The target, a putative myo-inositol 2-dehydrogenase (IolG-like) from Enterobacteriaceae, or possibly one domain of it: MKKLRCGVIGLGRVGKMHVENMYLLPQLDIICAADYFIEEMSDWLYSVNIISGYKNYQELLQRDDIEAVFIFTSTDMHEEIVTAAAQAGKHIFCEKPLSMNEDEQASMAVLRKVKEKGGDAAGCL

The starting nanobody, numbered sequentially rather than by an antibody scheme: QVQLQESGGGLVQPGGSLTLSCAASGYDHLPIVMGWFRQAPGKENEGVAAISIIFGSTTYADSVKGRFTISRDNAKDTVYLRMNSLKPEDTAIYYCASIVLDLESDGGEDYWGQGTQVTVSS

The two are predicted to dock like this:
């Protein structure tokens, strides 16, 4: 089984809830996380098996051992973080409303590999 | 290798309820969405409901909103479709589908179950 090596950006209450649902998924390896208040989260990070925490998400994006990032920040931060993640060549997971009114492929086209194509990100913008 | 097994279909009276289950197994890659589609006689396949595995958000076709509920059992790769207030127009073959992440293809891979018949008749 190949694990998706990923980082998480944004550990507010919603972000923590998502990580707590995710960290036991056998297809994911959550290697690191970033949040401005990361220094206050040592016990929680330990409880979900996350070893590396960063205050600045740009440091997370510099890691070569992650291939994807999950963005759980507030919506006003999405454009900035998505742009930076695309520049770093990461696959981007960011919530987009699902639609059943069109082709299912279009409704679920949230993930897109964004390299050298002008920084277009998976559909959360 | 991915297998989707639907169950819970059958015959029901108008106004009745039915719950479909879809048990998934054999994932090699991350499943990102699971959902239900249906095909009525003489009609095109239509999406009914979907749930994001990562984010937990749900969506529904307009024709079923307020009557159908999709949910997932976090401990078992299983999704459910609870169907209330069933109408004759809900008669269809219901298919479970899953979108699985494949970083080497653009978007993902689709997997489909065999379908289960739901018949609503007076």
């Amino acid at each position: 089984m190949k694990k998706l090596r990923c980082g998480v950006i944004g550990l507010g209450r919603v972000g923590k809830m998502h990580v707590e649902n995710m960290y036991l998924l056998p297809q994911l390896d959550i290697i690191c996380a970033a949040d401005y208040f990361i220094e206050e989260m040592s016990d929680w990070l330990y409880s979900v098996n996350i070893i590396s925490g960063y205050k600045n998400y740009q440091e997370l994006l510099q890691r070569d051992d992650i291939e994807a990032v999950f963005i759980f920040t507030s919506t006003d931060m999405h454009e900035e973080i998505v742009t930076a993640a695309a520049q770093a060549g990461k696959h981007i997971f960011c919530e987009k409303p699902l639609s059943m009114n069109e082709d299912e492929q279009a409704s679920m086209a949230v993930l897109r590999k964004v390299k050298e194509k002008g920084g277009d990100a998976a559909g959360c913008l | 290798q991915v297998q989707l097994q639907e169950s819970g279909g059958g015959l029901v009276q108008p106004g009745g309820s039915l719950t479909l289950s879809c048990a998934a197994s054999g994932y090699d890659h991350l499943p990102i969405v699971m959902g239900w589609f249906r095909q009525a006689p003489g009609k095109e396949n239509e999406g009914v409901a979907a749930i994001s595995i990562i984010f937990g958000s749900t969506t529904y076709a307009d024709s079923v909103k307020g009557r159908f509920t999709i949910s997932r059992d976090n401990a078992k790769d299983t999704v459910y479709l609870r169907m209330n207030s069933l109408k004759p127009e809900d008669t269809a073959i219901y298919y479970c589908a899953s979108i699985v992440l494949d970083l080497e293809s653009d978007g993902g891979e689709d997997y489909w179950g065999q379908g289960t018949q739901v018949t609503v008749s007076s």

The site on the target spanned strands carrying Leu4, Phe70 and Phe93, helices carrying His18 and Glu102, and loops bearing Lys2, Gln27, Glu67 and Glu95. All the structures and binding effects here were computed, not measured. The starting nanobody, which had no reliable modelled pose, was the initial parent sequence on which mutations were tried.

The P31Y, I54V, F55V variant showed reduced predicted binding. It put an aromatic ring into CDR1 and trimmed two hydrophobic side chains in CDR2. Neither it nor the parent sequence could be placed confidently on the target, so contacts offered no explanation.

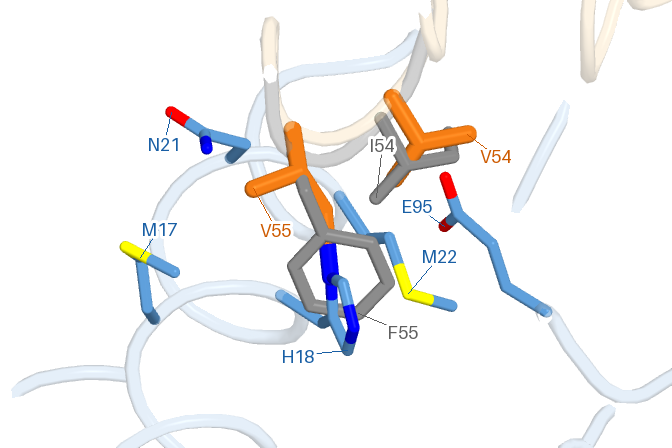
F55V and I54V near the target's His18, Met22 and Glu95, with old side chains in gray, new ones in orange and target residues in blue. Each close-up shows one of several predicted models, with close polar atoms joined by dashes; the discussion ignores those that don't recur across predictions.

In comparison to the parent sequence, the binder carrying P31N, G107F and D110A showed a loss of predicted affinity. CDR1 gave up a rigid proline, while CDR3 gained a ring and shed a charge. Again, there was no dependable pose to interpret.

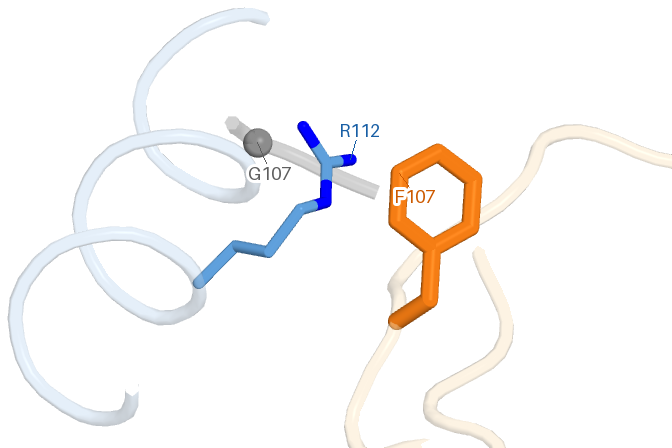
G107F beside the target's Arg112.

The H29S, I99L and D106K mutations seemed to help in the predictions, and this variant became the parent sequence. A defined pose emerged, in which Lys106 in CDR3 formed a salt bridge with the target's Glu67 and packed against His91, although it also lay near the like-charged Lys2. Ser29 in CDR1 made a backbone hydrogen bond to the target's Gln27, and Leu99 in CDR3 grazed Leu125. Offering Glu67 a positive partner in place of an aspartate was a plausible benefit, but no mutation was tested alone.

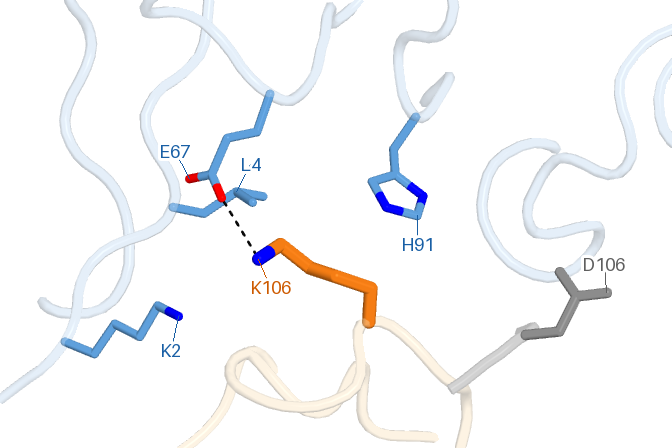
D106K among the target's Lys2, Leu4, Glu67 and His91.

The L103E variant showed sharply reduced predicted binding. Leu103 in CDR3 had packed against the target's Lys2, Leu4 and Gln27, and with glutamate there, the pose became uncertain. A nearby lysine can look like an invitation for an acid, but lysine also has a long hydrocarbon stem, and this spot probably depended on nonpolar packing.

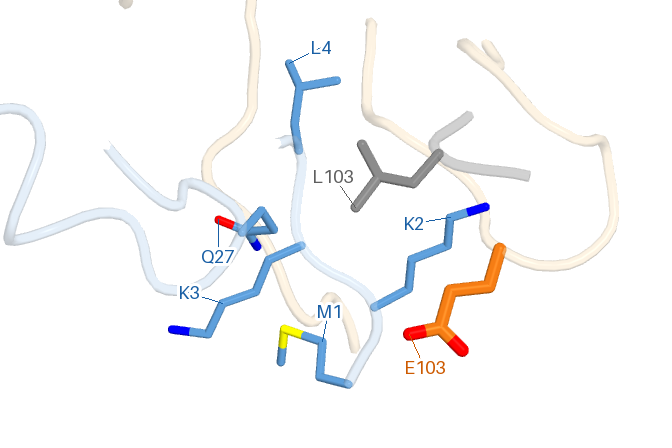
L103E beside the target's Lys2, Leu4 and Gln27.

Relative to the parent sequence, the binder carrying P31Q, L99D and L101I lost predicted affinity. Pro31 had brushed the target's Leu25 and Gln27, Leu99 had grazed Leu125, and Leu101 in CDR3 had rested on Phe93. No clear pose remained. A looser CDR1, a new charge or a different branching against Phe93 could each have been responsible.

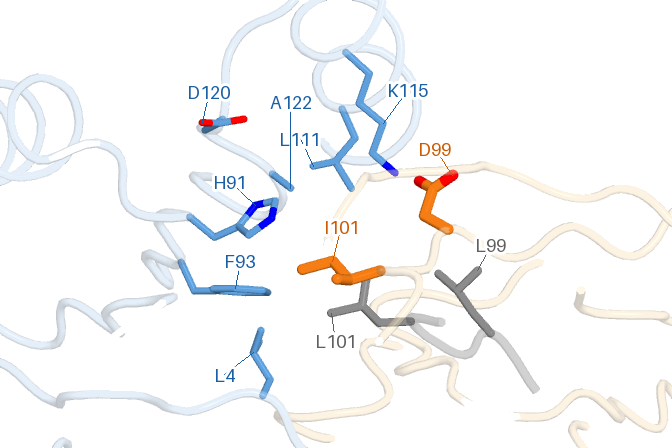
L101I and L99D with the target's Leu4, His91, Phe93 and Leu111.

The G108E change seemed to help modelled binding and joined the parent sequence. Gly108 in CDR3 had only skimmed the target's Asp120, and Glu108 made similarly faint contact with His91, Asp120 and Ala122. The clearer gains came elsewhere: the binder's Phe55 now packed on His18, and its Leu101 and Lys106 on Leu4. Replacing a flexible glycine may have steadied the loop.

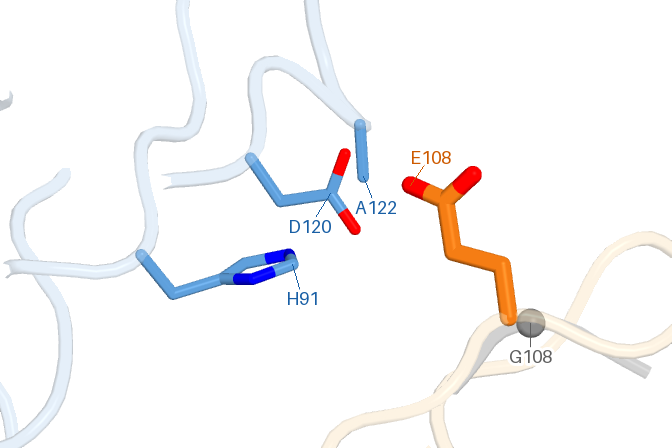
G108E near the target's His91, Asp120 and Ala122.

The G107S variant showed essentially unchanged predicted binding and was not kept. Neither glycine nor serine at this CDR3 position touched the target consistently. The binder's Phe55 lost its contact with His18, and Leu101 its contact with Leu4, suggesting that neither was decisive.

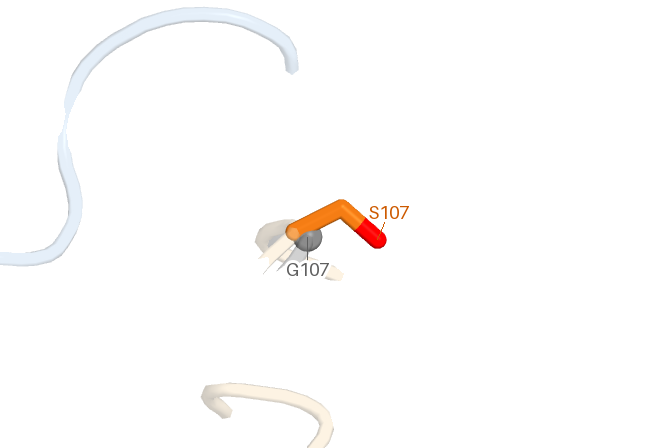
G107S, with no target residue close enough to draw.

Compared with the parent sequence, the binder carrying V33T, S57D and L103F showed a large loss of predicted affinity. Val33 in CDR1 and Ser57 in CDR2 had lightly touched the target's Leu125 and Glu95, respectively, while Leu103 had packed on Lys2 and Gln27. The variant had no reliable pose. Aspartate may have repelled Glu95, or the flat ring may have fitted poorly in leucine's place.

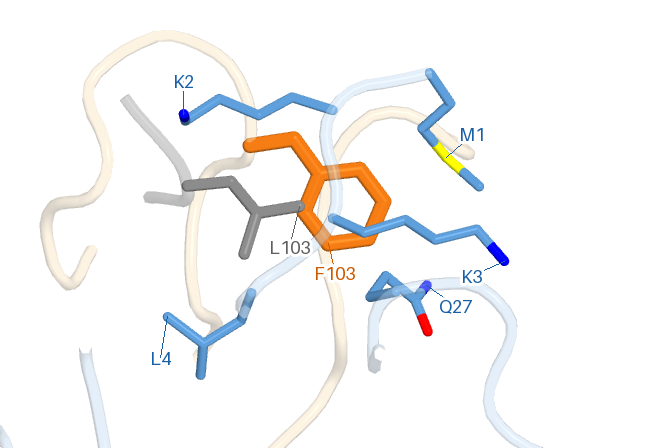
L103F beside the target's Lys2, Leu4 and Gln27.

The L30T, I54V and L103F mutations seemed to hurt modelled binding badly. Leu30 in CDR1 had lain against the target's Gln27, Leu28 and Phe93, and Ile54 against Phe70 and Phe72. Shrinking both plausibly removed hydrophobic packing, and the pose became uncertain. However, this variant shared L103F with the previous one, so that mutation might have explained both losses.

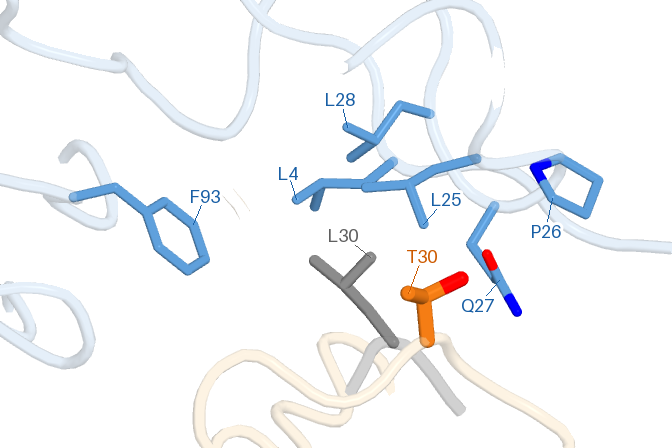
L30T near the target's Gln27, Leu28 and Phe93.

The F55R, L99V, E104Y variant showed greatly reduced predicted binding. Phe55 had nestled among the target's His18, Phe72, Phe93, Cys94 and Glu95. In CDR3, Glu104 had packed on Lys2, while Leu99 had no steady partner. The variant could not be placed confidently. Arginine might have paired with Glu95, but probably replaced a ring among aromatics poorly, and losing the acid beside Lys2 may have added to the cost.

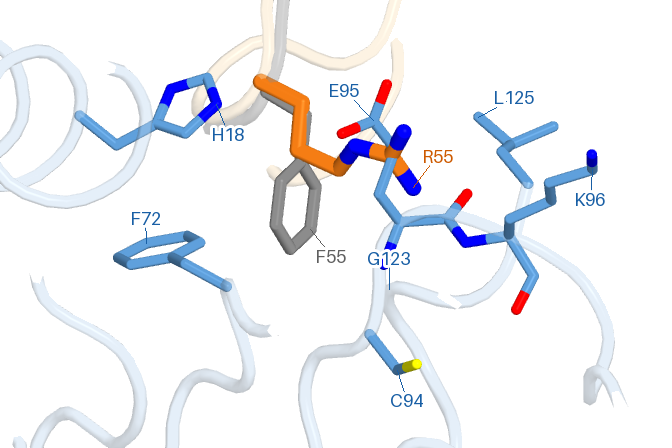
F55R near the target's His18, Phe72, Cys94 and Glu95.

Against the parent sequence, the binder carrying L30Y, I54F and L103K showed a steep loss of predicted affinity. Three aliphatic side chains that had packed on the target were replaced, and no clear pose survived. The rings may have crowded the surface around the target's Leu28, Phe70 and Phe93, while Lys103 brought a positive charge to the spot beside Lys2.

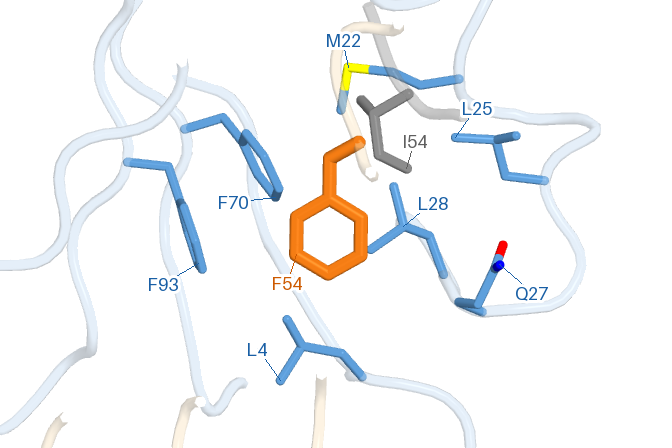
I54F with the target's Met22, Leu28, Phe70 and Phe93.

The I54L, F55S and K106Y mutations seemed to hurt predicted binding. The pose stayed defined but shifted. Leu54 met the target's Met22 and Leu111 instead of Phe70 and Phe72. Ser55 still touched His18 and hydrogen bonded to Glu95 and, through backbone, Asn21, but lacked the old aromatic contacts. Tyr106 swapped the Glu67 salt bridge for a hydrogen bond and packed on Leu4, His91 and Lys113.

Elsewhere, the binder's Ser52 and Ser105 gained hydrogen bonds, but Leu30 and Ile32 left the target's Phe93, and Leu101 left Leu4. The new polar contacts apparently did not repay the lost packing and salt bridge.

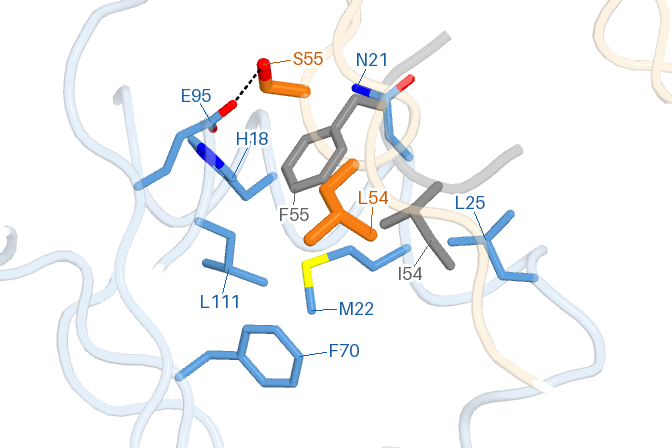
F55S and I54L with the target's His18, Asn21, Met22, Glu95 and Leu111.

The S52P variant showed far weaker predicted binding. Ser52 had made no steady target contact in the parent sequence, yet proline left the binder without a reliable pose. Because proline restricts the backbone and cannot donate a hydrogen bond, it may have distorted the CDR2 loop that presented Ile54 and Phe55.

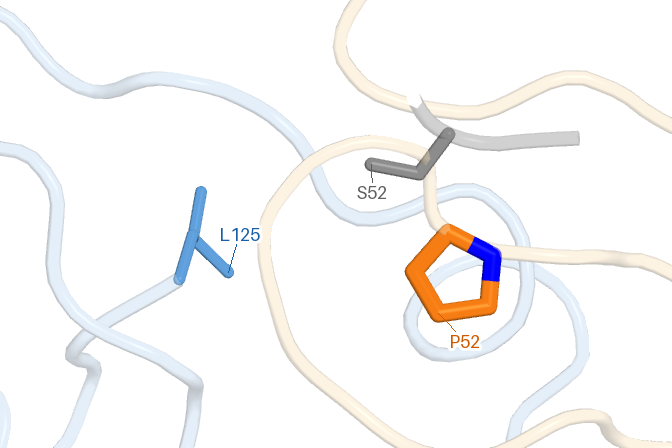
S52P near the target's Leu125.

In comparison to the parent sequence, the binder carrying I54Y, L103D and E108Y showed a large drop in predicted affinity. It replaced Ile54, which had packed on the target's Phe70 and Phe72, and Leu103, which had packed on Lys2 and Gln27, along with the lightly engaged Glu108. The pose became uncertain. The aspartate echoed L103E, though either tyrosine could also have contributed.

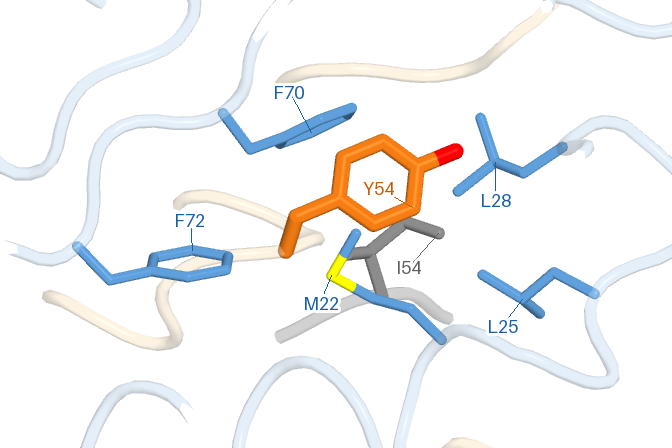
I54Y near the target's Leu25, Leu28, Phe70 and Phe72.

The G35T, V100S and D110L mutations seemed to help predicted binding and were kept. None of the original residues had touched the target consistently. Now Thr35 in CDR1 grazed the target's Met100 and Gln105, and Leu110 in CDR3 grazed Gln105, while Ser100 had no steady partner. The pose shifted, with the binder's Phe55 leaving His18 and Lys106 losing its packing on Glu67 but keeping the salt bridge. These faint new contacts hardly explained the gain, though removing an aspartate near the target's Glu102 might have played a part.

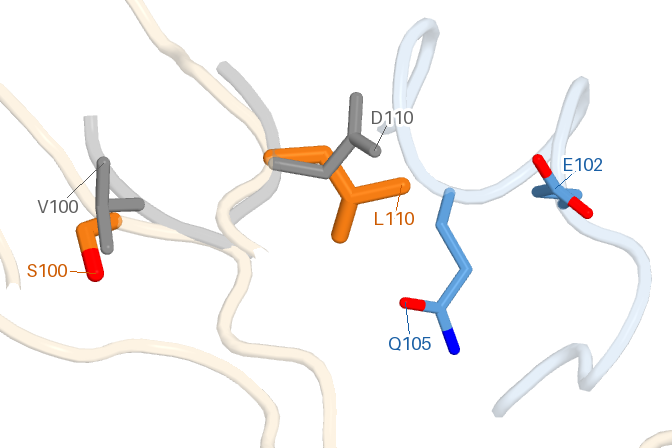
D110L and V100S near the target's Glu102 and Gln105.

That variant was the best overall, carrying H29S, G35T, I99L, V100S, D106K, G108E and D110L. It was predicted to bind far better than the starting nanobody, with moderate confidence in its interface.

Its sequence: QVQLQESGGGLVQPGGSLTLSCAASGYDSLPIVMTWFRQAPGKENEGVAAISIIFGSTTYADSVKGRFTISRDNAKDTVYLRMNSLKPEDTAIYYCASLSLDLESKGEELYWGQGTQVTVSS

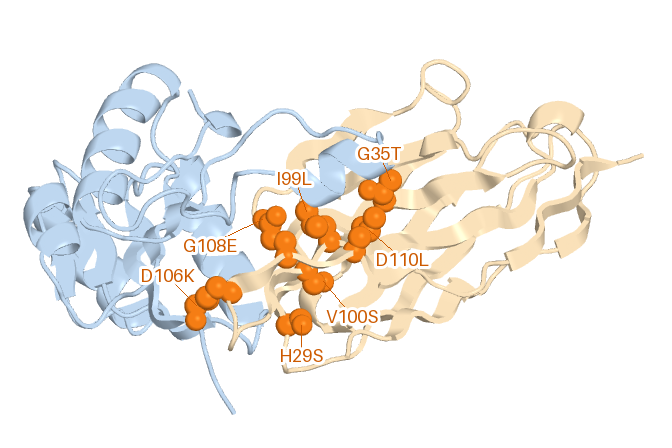
The whole final complex, with the target in pale blue, the binder in pale orange and side chains that differ from the start as orange spheres.

For this target, the predictions favored hydrophobic packing bordered by a few polar contacts. The binder's Leu30 and Ile32 covered the target's Phe93, Ile54 met Phe70 and Phe72, and Phe55 lay against Phe72 and Phe93. That suggested medium-sized aliphatic side chains at 30 and 54 and an aromatic at 55, although these positions were only changed in combination. Leucine at 103, against the target's Lys2 and Gln27, had more direct support. Around the edges, the binder's Lys106 paired with Glu67, Ser57 hydrogen bonded to Glu95, and the framework residues Phe37, Asn45 and Trp112 gathered around Glu102.

The predictions also favored glutamate over glycine at binder position 108, and tolerated serine at 107. They argued against proline at 52, against a charge or ring at 103, and against trading the packing on the target's phenylalanines for extra hydrogen bonds.